# Editing an antibody against an XRE-family transcriptional regulator

The target is a Flavobacteriaceae DNA-binding transcriptional regulator with an XRE-family HTH domain.

Target sequence: MRMQYNRIKSVLEEKEISQKKLSDLMGVSVVTINYWCNQKSQPSIRTLFEISKILEVTPDQLINNKIG

Starting antibody Fv, numbered sequentially along each chain: VH: QVQLVQSGAEVKKPGASVKVSCKASGYTDDDYQIHWVRQAPGQGLEWIGKIEILDGSTHFNQKFEDRATLTVDRSTSTVYMELSSLRSEDTAVYYCAKSDFSSMDYWGQGTTVTVSS VL: DIQMTQSPSSLSASVGDRVTITCRTSGNIKGLLAWYQQKPGKAPKLLIYNADSLEDAVPSRFSGSGSGTDYTLTISSLQPEDFATYYCQHAFGPLWTFGGGTKVEIK

The two are predicted to dock like this:
């Protein structure tokens, strides 16, 4: 299991938004969204800000501040 | 550094097809998109479509959906754009551009395609 | 399908002038808008992403603003090297669209 750097999966669950719905809203494949949610890859900081605008959260809410 | 290098200029007759390559270099992960944009002489930029490198999925401007094909060879980091049933109005410079999903920050040098009888 | 209207289509200005270019969209794009500069014979160059974020190495005289359906690019003090055509482009959803372009000529 990979280190949990981003909180995208958690925020999607809190907002009751599916990974497919985020895929449609961003125009990004659901495979890429799944990779972010499972920490197989990370979005760029610029993309994280885009996700925050779409999910109506602040960018800091998409970052796991307990990495240690 | 990311660089996009496109194949050379093409001269085609109406009804033919053209296949333009776009090779990405500068080691990166496979979670990006390659977009294709064209510009006819004296005209603005026109978005053609995109390909997701990770799974090969594509989206196209409706105008090109029936004639354009995008493919990727992950082993060489090369994307191909094929446009069929060429017409004189397809004469343009064709650009590939890399996107990290929010904007197109790296662009190829462009490939001139000329369609004339 | 979100349509984009960019204005003006062309303008002439003097070195040192403030230049404003506008882009209006047919639907709310949530600030997912980019601005590009293109000089003759060259590929476009990204200036602004996410409406107001300046791309690396772009001079601070360039700025972007706007939300919803109305967006602007401002050049606070026009320089001779800013002779170019400028395009807006939305990145909301799977299908992207460019504005019609604004040609900026320096007197």
């Amino acid at each position: 299991m990979r280190m949990q750097y981003n909180r995208i999966k958690s925020v999607l669950e809190e907002k009751e938004i599916s990974q497919k719905k985020l895929s449609d809203l961003m125009g990004v494949s659901v495979v890429t969204i799944n990779y972010w949610c499972n920490q197989k890859s990370q979005p760029s900081i610029r993309t994280l800000f885009e996700i925050s605008k779409i999910l109506e959260v602040t960018p800091d809410q998409l970052i796991n501040n307990k990495i240690g | 550094q990311v660089q996009l290098v496109q194949s050379g200029a093409e001269v085609k007759k109406p009804g033919a097809s053209v296949k333009v390559s776009c090779k990405a270099s500068g080691y990166t992960d496979d979670d990006y998109q390659i977009h294709w944009v064209r510009q006819a002489p004296g005209q603005g930029l026109e978005w053609i479509g995109k390909i997701e490198i990770l799974d090969g999925s594509t989206h196209f401007n409706q105008k090109f959906e029936d004639r354009a094909t995008l493919t990727v060879d992950r082993s060489t980091s090369t994307v191909y754009m094929e446009l069929s049933s060429l017409r004189s109005e397809d004469t343009a410079v064709y650009y590939c551009a890399k996107s990290d999903f929010s904007s197109m920050d790296y662009w190829g040098q462009g490939t001139t395609v000329t369609v004339s009888s | 399908d979100i349509q984009m209207t960019q204005s003006p289509s062309s303008l002439s200005a003097s070195v040192g002038d403030r230049v404003t270019i506008t882009c209006r969209t047919s639907g709310n794009i949530k600030g997912l808008l980019a601005w590009y500069q293109q000089k003759p014979g060259k590929a476009p160059k990204l200036l602004i992403y996410n409406a107001d974020s300046l791309e690396d190495a772009v001079p601070s005289r360039f700025s972007g603003s706007g939300s919803g359906t109305d967006y602007t690019l401002t050049i606070s003090s026009l320089q001779p090297e800013d002779f170019a055509t400028y395009y807006c482009q939305h990145a909301f959803g799977p299908l992207w669209t460019f504005g019609g372009g604004t040609k900026v000529e320096i007197k």

All structures and binding outcomes here are computed, not measured.

## Heavy p.Glu52Ile and light p.Leu32Lys

Heavy Glu52, in CDR-H2, hydrogen-bonds to target Thr32 and the backbone of target Ser29. Light Leu32, in CDR-L1, rests against target Glu50, Lys53 and Ile54. With isoleucine and lysine in their places, how would the binder fare?

Likely worse than the start, which remains the working design. No reliable pose emerges. Isoleucine cannot make glutamate's side-chain hydrogen bonds, and lysine brings a positive charge toward target Lys53, so either edit could be responsible.

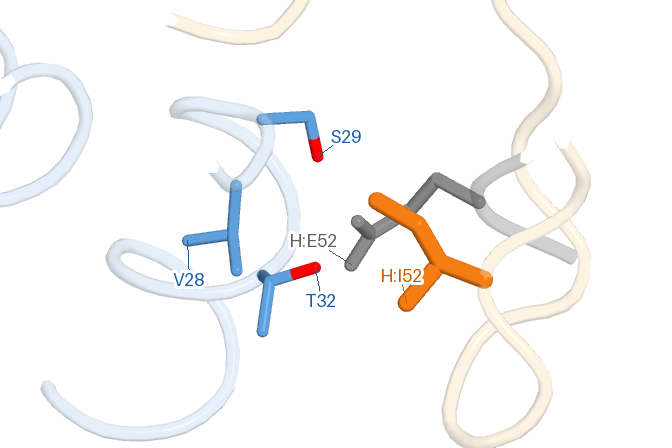
Heavy p.Glu52Ile near target Val28, Ser29 and Thr32, with the old side chain gray, the new one orange and target residues blue. Here and below, any dashes link polar atoms that lie close in one sampled model; some don't hold up in repeat predictions, and the text doesn't count them.

## Heavy p.Glu52Arg and p.Leu54Phe

This mutant reverses the charge of heavy Glu52 and enlarges heavy Leu54, which lies against target Val31, Thr32 and Tyr35. Does it lose or gain affinity?

Neither, by prediction, and the working design stays. The pose shifts: arginine bonds to the target's Met26 backbone and pairs with its Glu50, while phenylalanine meets target Val28 and Trp36. Hydrogen bonds to target Gly27 disappear, but heavy Asp29 reaches target Arg46. Gains may simply offset losses.

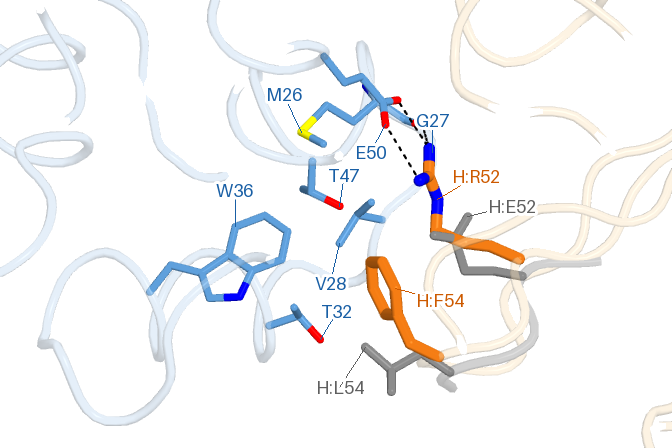
Heavy p.Glu52Arg and p.Leu54Phe near target Met26, Val28, Trp36 and Glu50, with the old binder laid onto the new pose.

## Light p.Tyr49Pro and p.Ala91Tyr

Light Tyr49, in the framework, leans on target Arg46, and light Ala91, in CDR-L3, only grazes target Glu50. Do proline and tyrosine here reduce affinity?

No, predicted affinity increases, and both edits enter the working design. Proline still touches target Arg46. Tyrosine lies against target Glu50 and hydrogen-bonds to it, while light Phe92 gains contact with target Leu25. Filling the space beside that glutamate plausibly helps, though the edits are not tested separately.

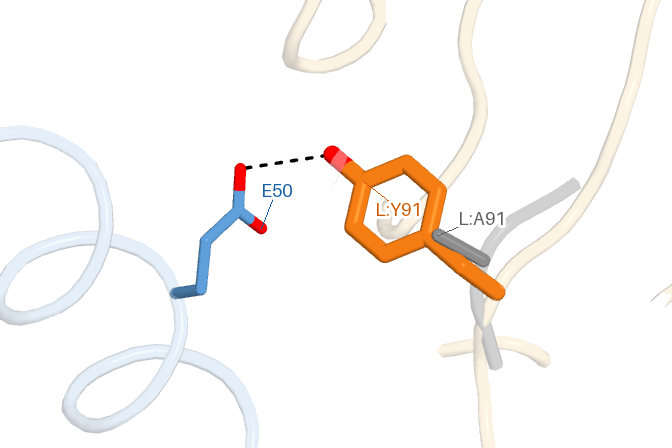
Light p.Ala91Tyr beside target Glu50.

## Light p.Gly93Phe and p.Pro94Leu

In CDR-L3, light Gly93 makes a backbone-to-backbone hydrogen bond with target Leu25, and light Pro94 brushes target Asp24 and Gly27. What do two larger, hydrophobic residues mean for engagement?

Weaker engagement is predicted, so both edits are dropped. The backbone bond survives, both new side chains touch target Asp24, and phenylalanine also meets target Leu25. These contacts do not explain the loss; perhaps the loop's shape depends on glycine or proline.

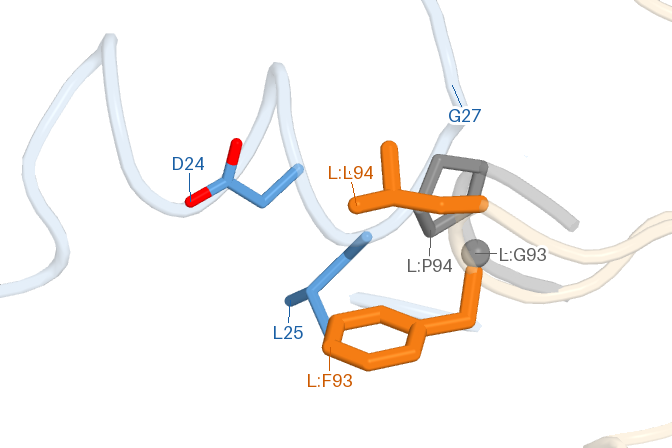
Light p.Gly93Phe and p.Pro94Leu near target Asp24, Leu25 and Gly27.

## Heavy p.Glu52Leu and light p.Gly31Trp

Heavy Glu52 bonds to target Ser29 and Thr32, while light Gly31, in CDR-L1, scarcely reaches target Lys53. Is the version with leucine and tryptophan a better binder?

No, it is predicted to be far poorer and is set aside. It has no dependable pose. Lost hydrogen bonds or crowding by tryptophan are both plausible causes.

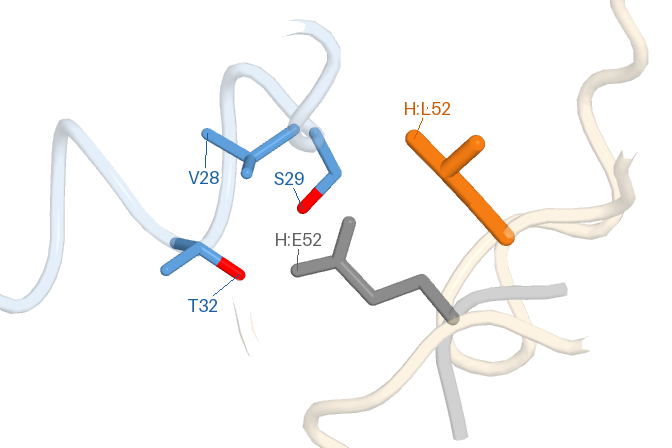
Heavy p.Glu52Leu near target Val28, Ser29 and Thr32.

## Light p.Lys30Gln and p.Gly93Ile

Light Lys30, in CDR-L1, forms a salt bridge with target Glu56, and light Gly93 holds the backbone of target Leu25. How would a mutant carrying glutamine and isoleucine fare?

Likely far worse than the working design, and its placement on the target is uncertain. Neutral glutamine cannot keep the salt bridge, and branched isoleucine may strain a turn suited to glycine.

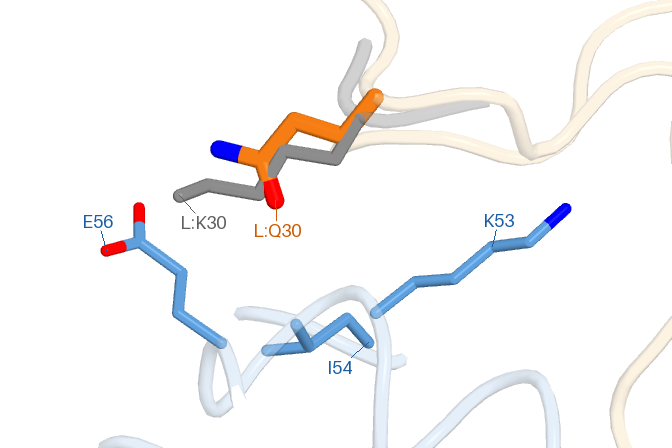
Light p.Lys30Gln near target Lys53, Ile54 and Glu56.

## Heavy p.Asp105Thr and light p.Lys30Tyr

Two salt bridges are in play: heavy Asp105, in CDR-H3, with target Arg46, and light Lys30 with target Glu56. Do uncharged replacements lose or gain affinity?

They are predicted to lose it, and neither is kept. Threonine still hydrogen-bonds to target Arg46, but tyrosine only skims target Lys53. Giving up one or both charge pairs is the likely cost.

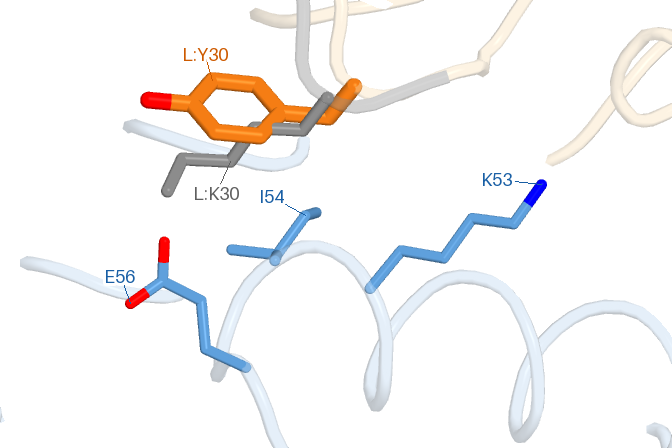
Light p.Lys30Tyr near target Lys53, Ile54 and Glu56.

## Heavy p.Glu52Leu and light p.Asn50His

Light Asn50, in CDR-L2, touches and hydrogen-bonds to target Lys53. Does swapping it for histidine, while leucine displaces heavy Glu52 from target Ser29 and Thr32, reduce affinity?

Yes, computed affinity falls sharply, and the working design stands. No trustworthy pose is found. Leucine again offers nothing to the target's hydroxyl groups, though histidine may contribute to the loss.

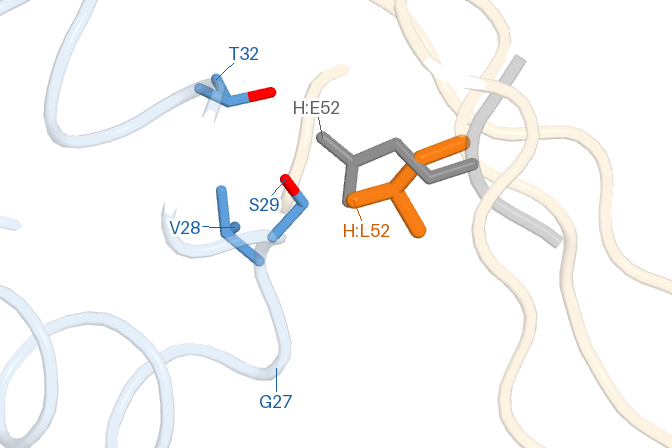
Heavy p.Glu52Leu near target Gly27, Val28, Ser29 and Thr32.

## Light p.Lys30Gln and p.Asn50Glu

Here light Lys30, the partner of target Glu56, loses its charge, and light Asn50, beside target Lys53, becomes acidic. What follows for engagement?

Much weaker engagement is expected, so the mutant is discarded. Glutamate does form a salt bridge with target Lys53, which glutamine also contacts. However, the bridge to target Glu56 is gone, and light Leu32 leaves target Ile54. The new acid may also sit uncomfortably near target Glu50.

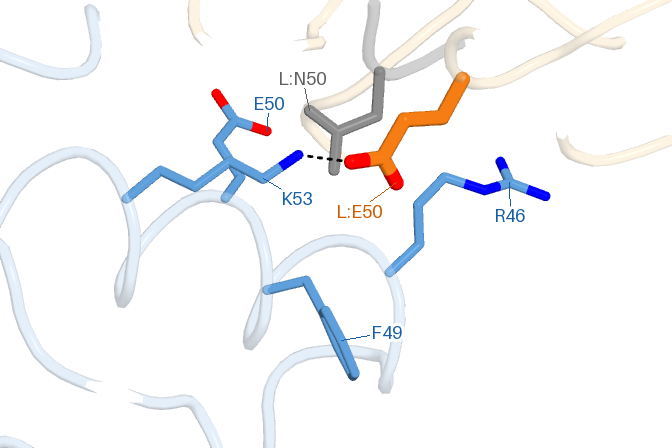
Light p.Asn50Glu near target Arg46, Phe49, Glu50 and Lys53.

## Light p.Asn50Arg and p.Tyr91Val

Light Asn50 and light Tyr91 hydrogen-bond to target Lys53 and Glu50, respectively. Do arginine and valine make a better binder than the working design?

No, the prediction is a far poorer one. Arginine lies on target Phe49 instead of Lys53, and valine hardly reaches target Glu50. Neither replaces the old hydrogen bonds, which probably loosens the hold on this helix.

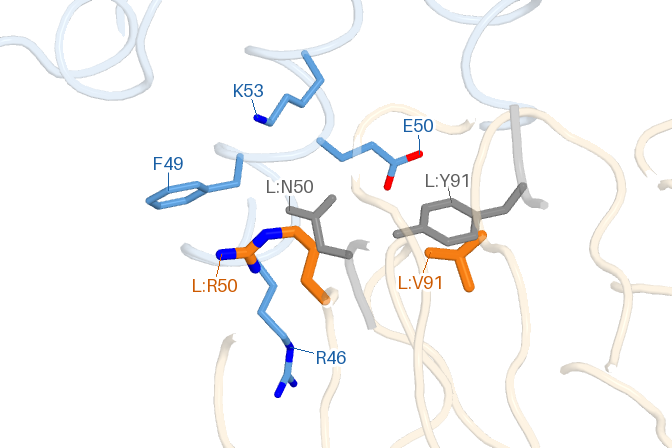
Light p.Asn50Arg and p.Tyr91Val near target Arg46, Phe49, Glu50 and Lys53.

## Heavy p.Glu52Ile and light p.Asn50Asp

Isoleucine replaces heavy Glu52 at target Ser29 and Thr32, and aspartate replaces light Asn50 at target Lys53. How would this binder compare with the working design?

Likely far worse, with no credible pose to inspect. Every mutant with a hydrophobic residue at heavy 52 shares that problem, suggesting a need for polarity there, although each carries a second edit.

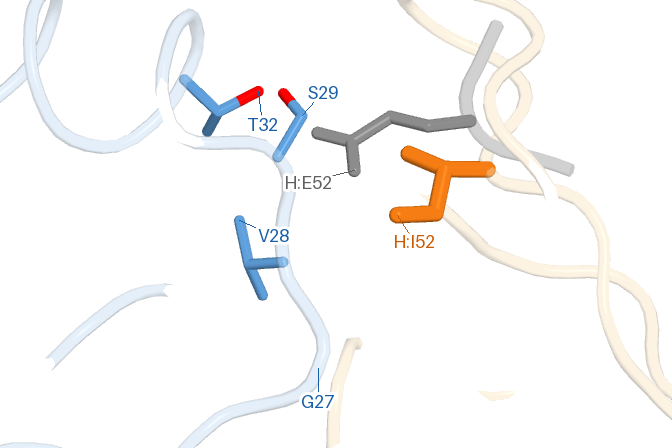
Heavy p.Glu52Ile near target Gly27, Val28, Ser29 and Thr32.

## Heavy p.Thr58Lys and light p.Pro49Tyr

Heavy Thr58, in CDR-H2, has no lasting target contact. Light Pro49 touches target Arg46 and here reverts to tyrosine. Is affinity lost or gained?

It is predicted to be gained, and this mutant becomes the working design. Lysine makes no stable contact, tyrosine rests on target Arg46, and light Asn50 and Tyr91 actually lose some hydrogen bonding. The contacts leave the improvement unexplained; tyrosine may suit the framework strand better than proline.

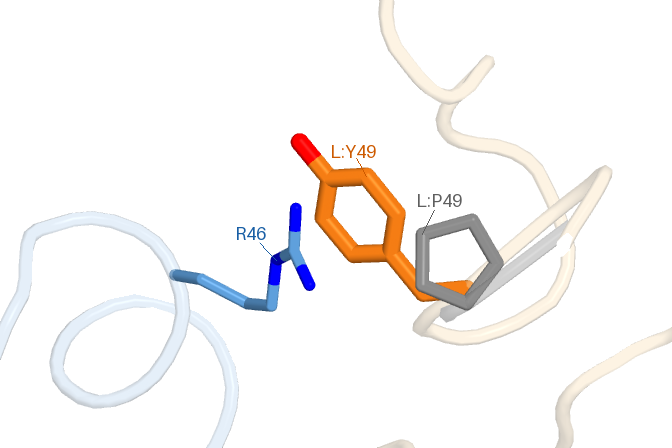
Light p.Pro49Tyr beside target Arg46.

## Heavy p.Leu54Tyr and p.Asp100Tyr

Heavy Leu54 sits against target Tyr35. Heavy Asp100, in CDR-H3, hydrogen-bonds to target Ser44 and, through its backbone, to target Thr47. Do tyrosines at both positions reduce affinity?

Yes, modelled affinity drops steeply, and neither is retained. The contacts with target Tyr35 and Thr47 persist, but the bond to target Ser44 vanishes. That suggests a small acid suits heavy 100, without clearing the other edit.

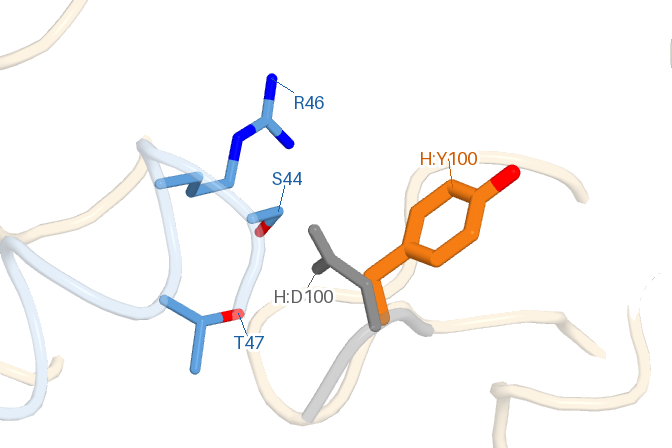
Heavy p.Asp100Tyr near target Ser44, Arg46 and Thr47.

## Heavy p.Ser103Arg and p.Asp105Glu

Both CDR-H3 positions face target Arg46: heavy Ser103 grazes it, and heavy Asp105 pairs with its charge. What would you predict for arginine and glutamate?

Engagement is computed to be much weaker, leaving the working design unchanged. Glutamate preserves the salt bridge, but the new arginine presses against target Arg46. Repulsion between like charges is a reasonable explanation, perhaps along with crowding.

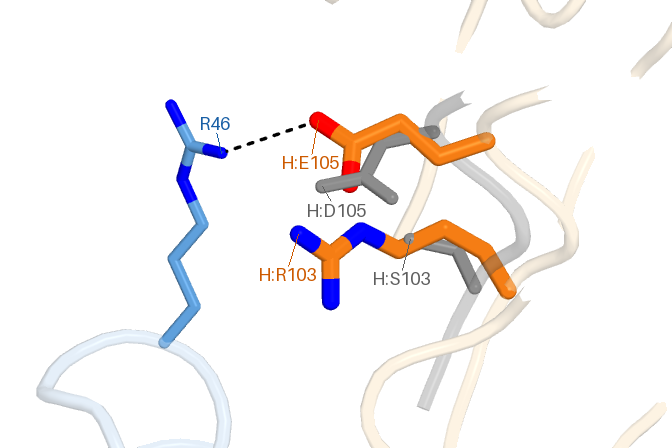
Heavy p.Ser103Arg and p.Asp105Glu beside target Arg46.

## Light p.Tyr49Arg and p.Gly93Trp

Light Tyr49 lies against target Arg46, and light Gly93 bonds to the backbone of target Leu25. Is the mutant with arginine and tryptophan the better binder?

No, it is expected to be far poorer and is dropped. Tryptophan keeps the backbone bond and touches target Leu25. Arginine sits close to target Arg46, which loses its salt bridges to heavy Asp105 and light Glu55. Both repulsion and the loss of glycine may matter.

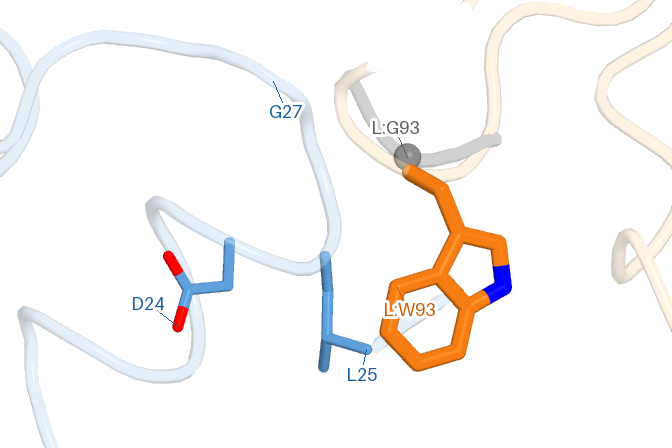
Light p.Gly93Trp near target Asp24, Leu25 and Gly27.

## Heavy p.Ser103Leu and light p.Tyr91Gly

Heavy Ser103 just brushes target Arg46, while light Tyr91 rests on target Glu50. Were the binder to carry leucine and glycine, how would it fare?

Likely far worse than the working design. Leucine settles against target Arg46, but glycine offers target Glu50 almost nothing, and light Phe92 leaves target Leu25. Removing the ring may open a gap, and leucine may be too bulky.

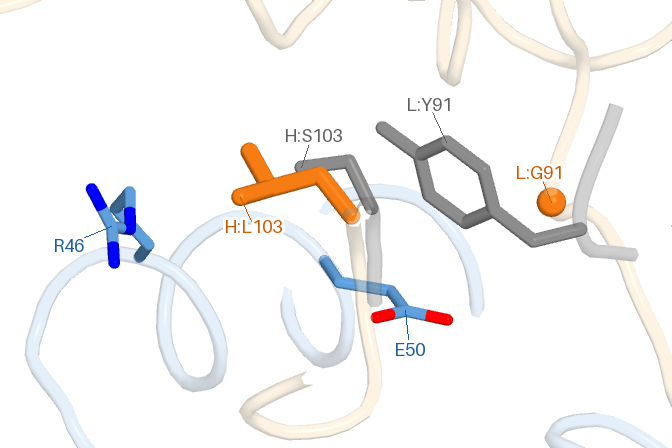
Light p.Tyr91Gly and heavy p.Ser103Leu near target Arg46 and Glu50.

## Heavy p.Ser57Asp and p.Ser103Ala

Heavy Ser57, in CDR-H2, makes only glancing contact with target Ser29, as heavy Ser103 does with target Arg46. Do aspartate and alanine lose or gain affinity?

A gain is predicted, and both join the working design. Aspartate nestles against target Ser29, while alanine makes no persistent contact. Heavy Ser102 now hydrogen-bonds to target Glu50, and light Asn50 adds contacts with target Glu50 and Lys53, although heavy Asp105 loses its salt bridge. The loops may seat better, but neither edit can be credited alone.

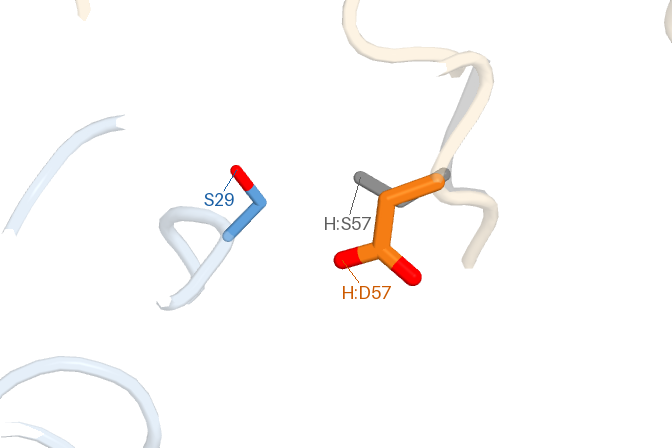
Heavy p.Ser57Asp beside target Ser29.

## Heavy p.Leu54Arg and light p.Phe92Met

Heavy Leu54 contacts target Val31 and Tyr35, and light Phe92, in CDR-L3, leans on target Leu25. Do arginine and methionine reduce affinity?

No, predicted affinity holds about steady, and the working design stays. Arginine reaches the same target residues, probably using its long hydrocarbon stem. Methionine only skims target Leu25, a loss perhaps offset as heavy Asp105 regains its bridge to target Arg46.

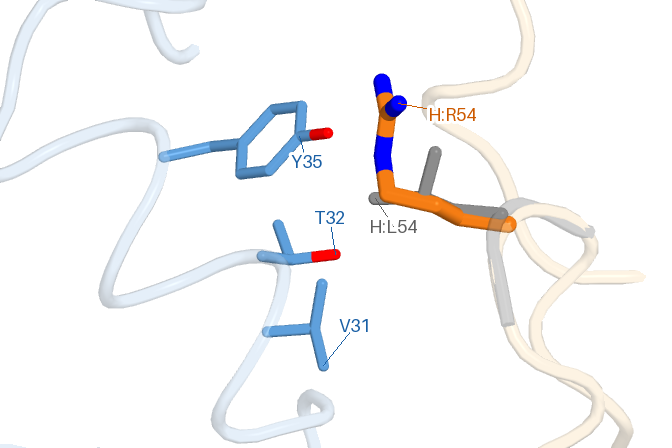
Heavy p.Leu54Arg near target Val31, Thr32 and Tyr35.

## Heavy p.Ser57Asp, p.Thr58Lys and p.Ser103Ala with light p.Ala91Tyr

The best design overall differs from the start by these four edits. It is predicted to bind far better, and its interface is modelled with confidence.

Final sequence: VH: QVQLVQSGAEVKKPGASVKVSCKASGYTDDDYQIHWVRQAPGQGLEWIGKIEILDGDKHFNQKFEDRATLTVDRSTSTVYMELSSLRSEDTAVYYCAKSDFSAMDYWGQGTTVTVSS VL: DIQMTQSPSSLSASVGDRVTITCRTSGNIKGLLAWYQQKPGKAPKLLIYNADSLEDAVPSRFSGSGSGTDYTLTISSLQPEDFATYYCQHYFGPLWTFGGGTKVEIK

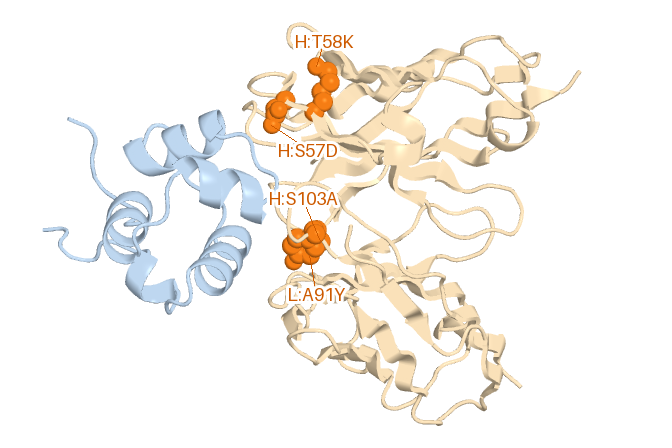
The whole final complex, with the target pale blue, the binder pale orange and side chains that differ from the start as orange spheres.

So what does this target want? Because the edits come in pairs, lessons about single positions are inferences.

On the heavy chain, the predictions favor polar partners for the target's Gly27 to Thr32 stretch: heavy Gln33 and Lys50 for its backbone, and heavy Glu52, Asp55 and Asp57 around target Ser29. Heavy Phe101 supplies an aromatic surface for target Val28, Thr32 and Trp36, while heavy 54 tolerates some variety. Heavy Asp100 and Ser102 provide hydrogen bonds, and a small residue is favored at heavy 103.

On the light chain, they favor positive Lys30 opposite target Glu56, and Tyr49 and acidic Glu55 beside target Arg46. Along the target's Glu50 to Ile54 stretch, light Leu32 offers hydrophobic contact, light Asn50 a neutral amide and light Tyr91 a ring with a hydroxyl. Light Phe92 and Gly93 hold target Leu25.

The predictions disfavor hydrophobic residues at heavy 52, positive charge next to target Arg46, bulk at light 93 or heavy 100 and 103, charge at light 50, an uncharged light 30, and a small side chain at light 91.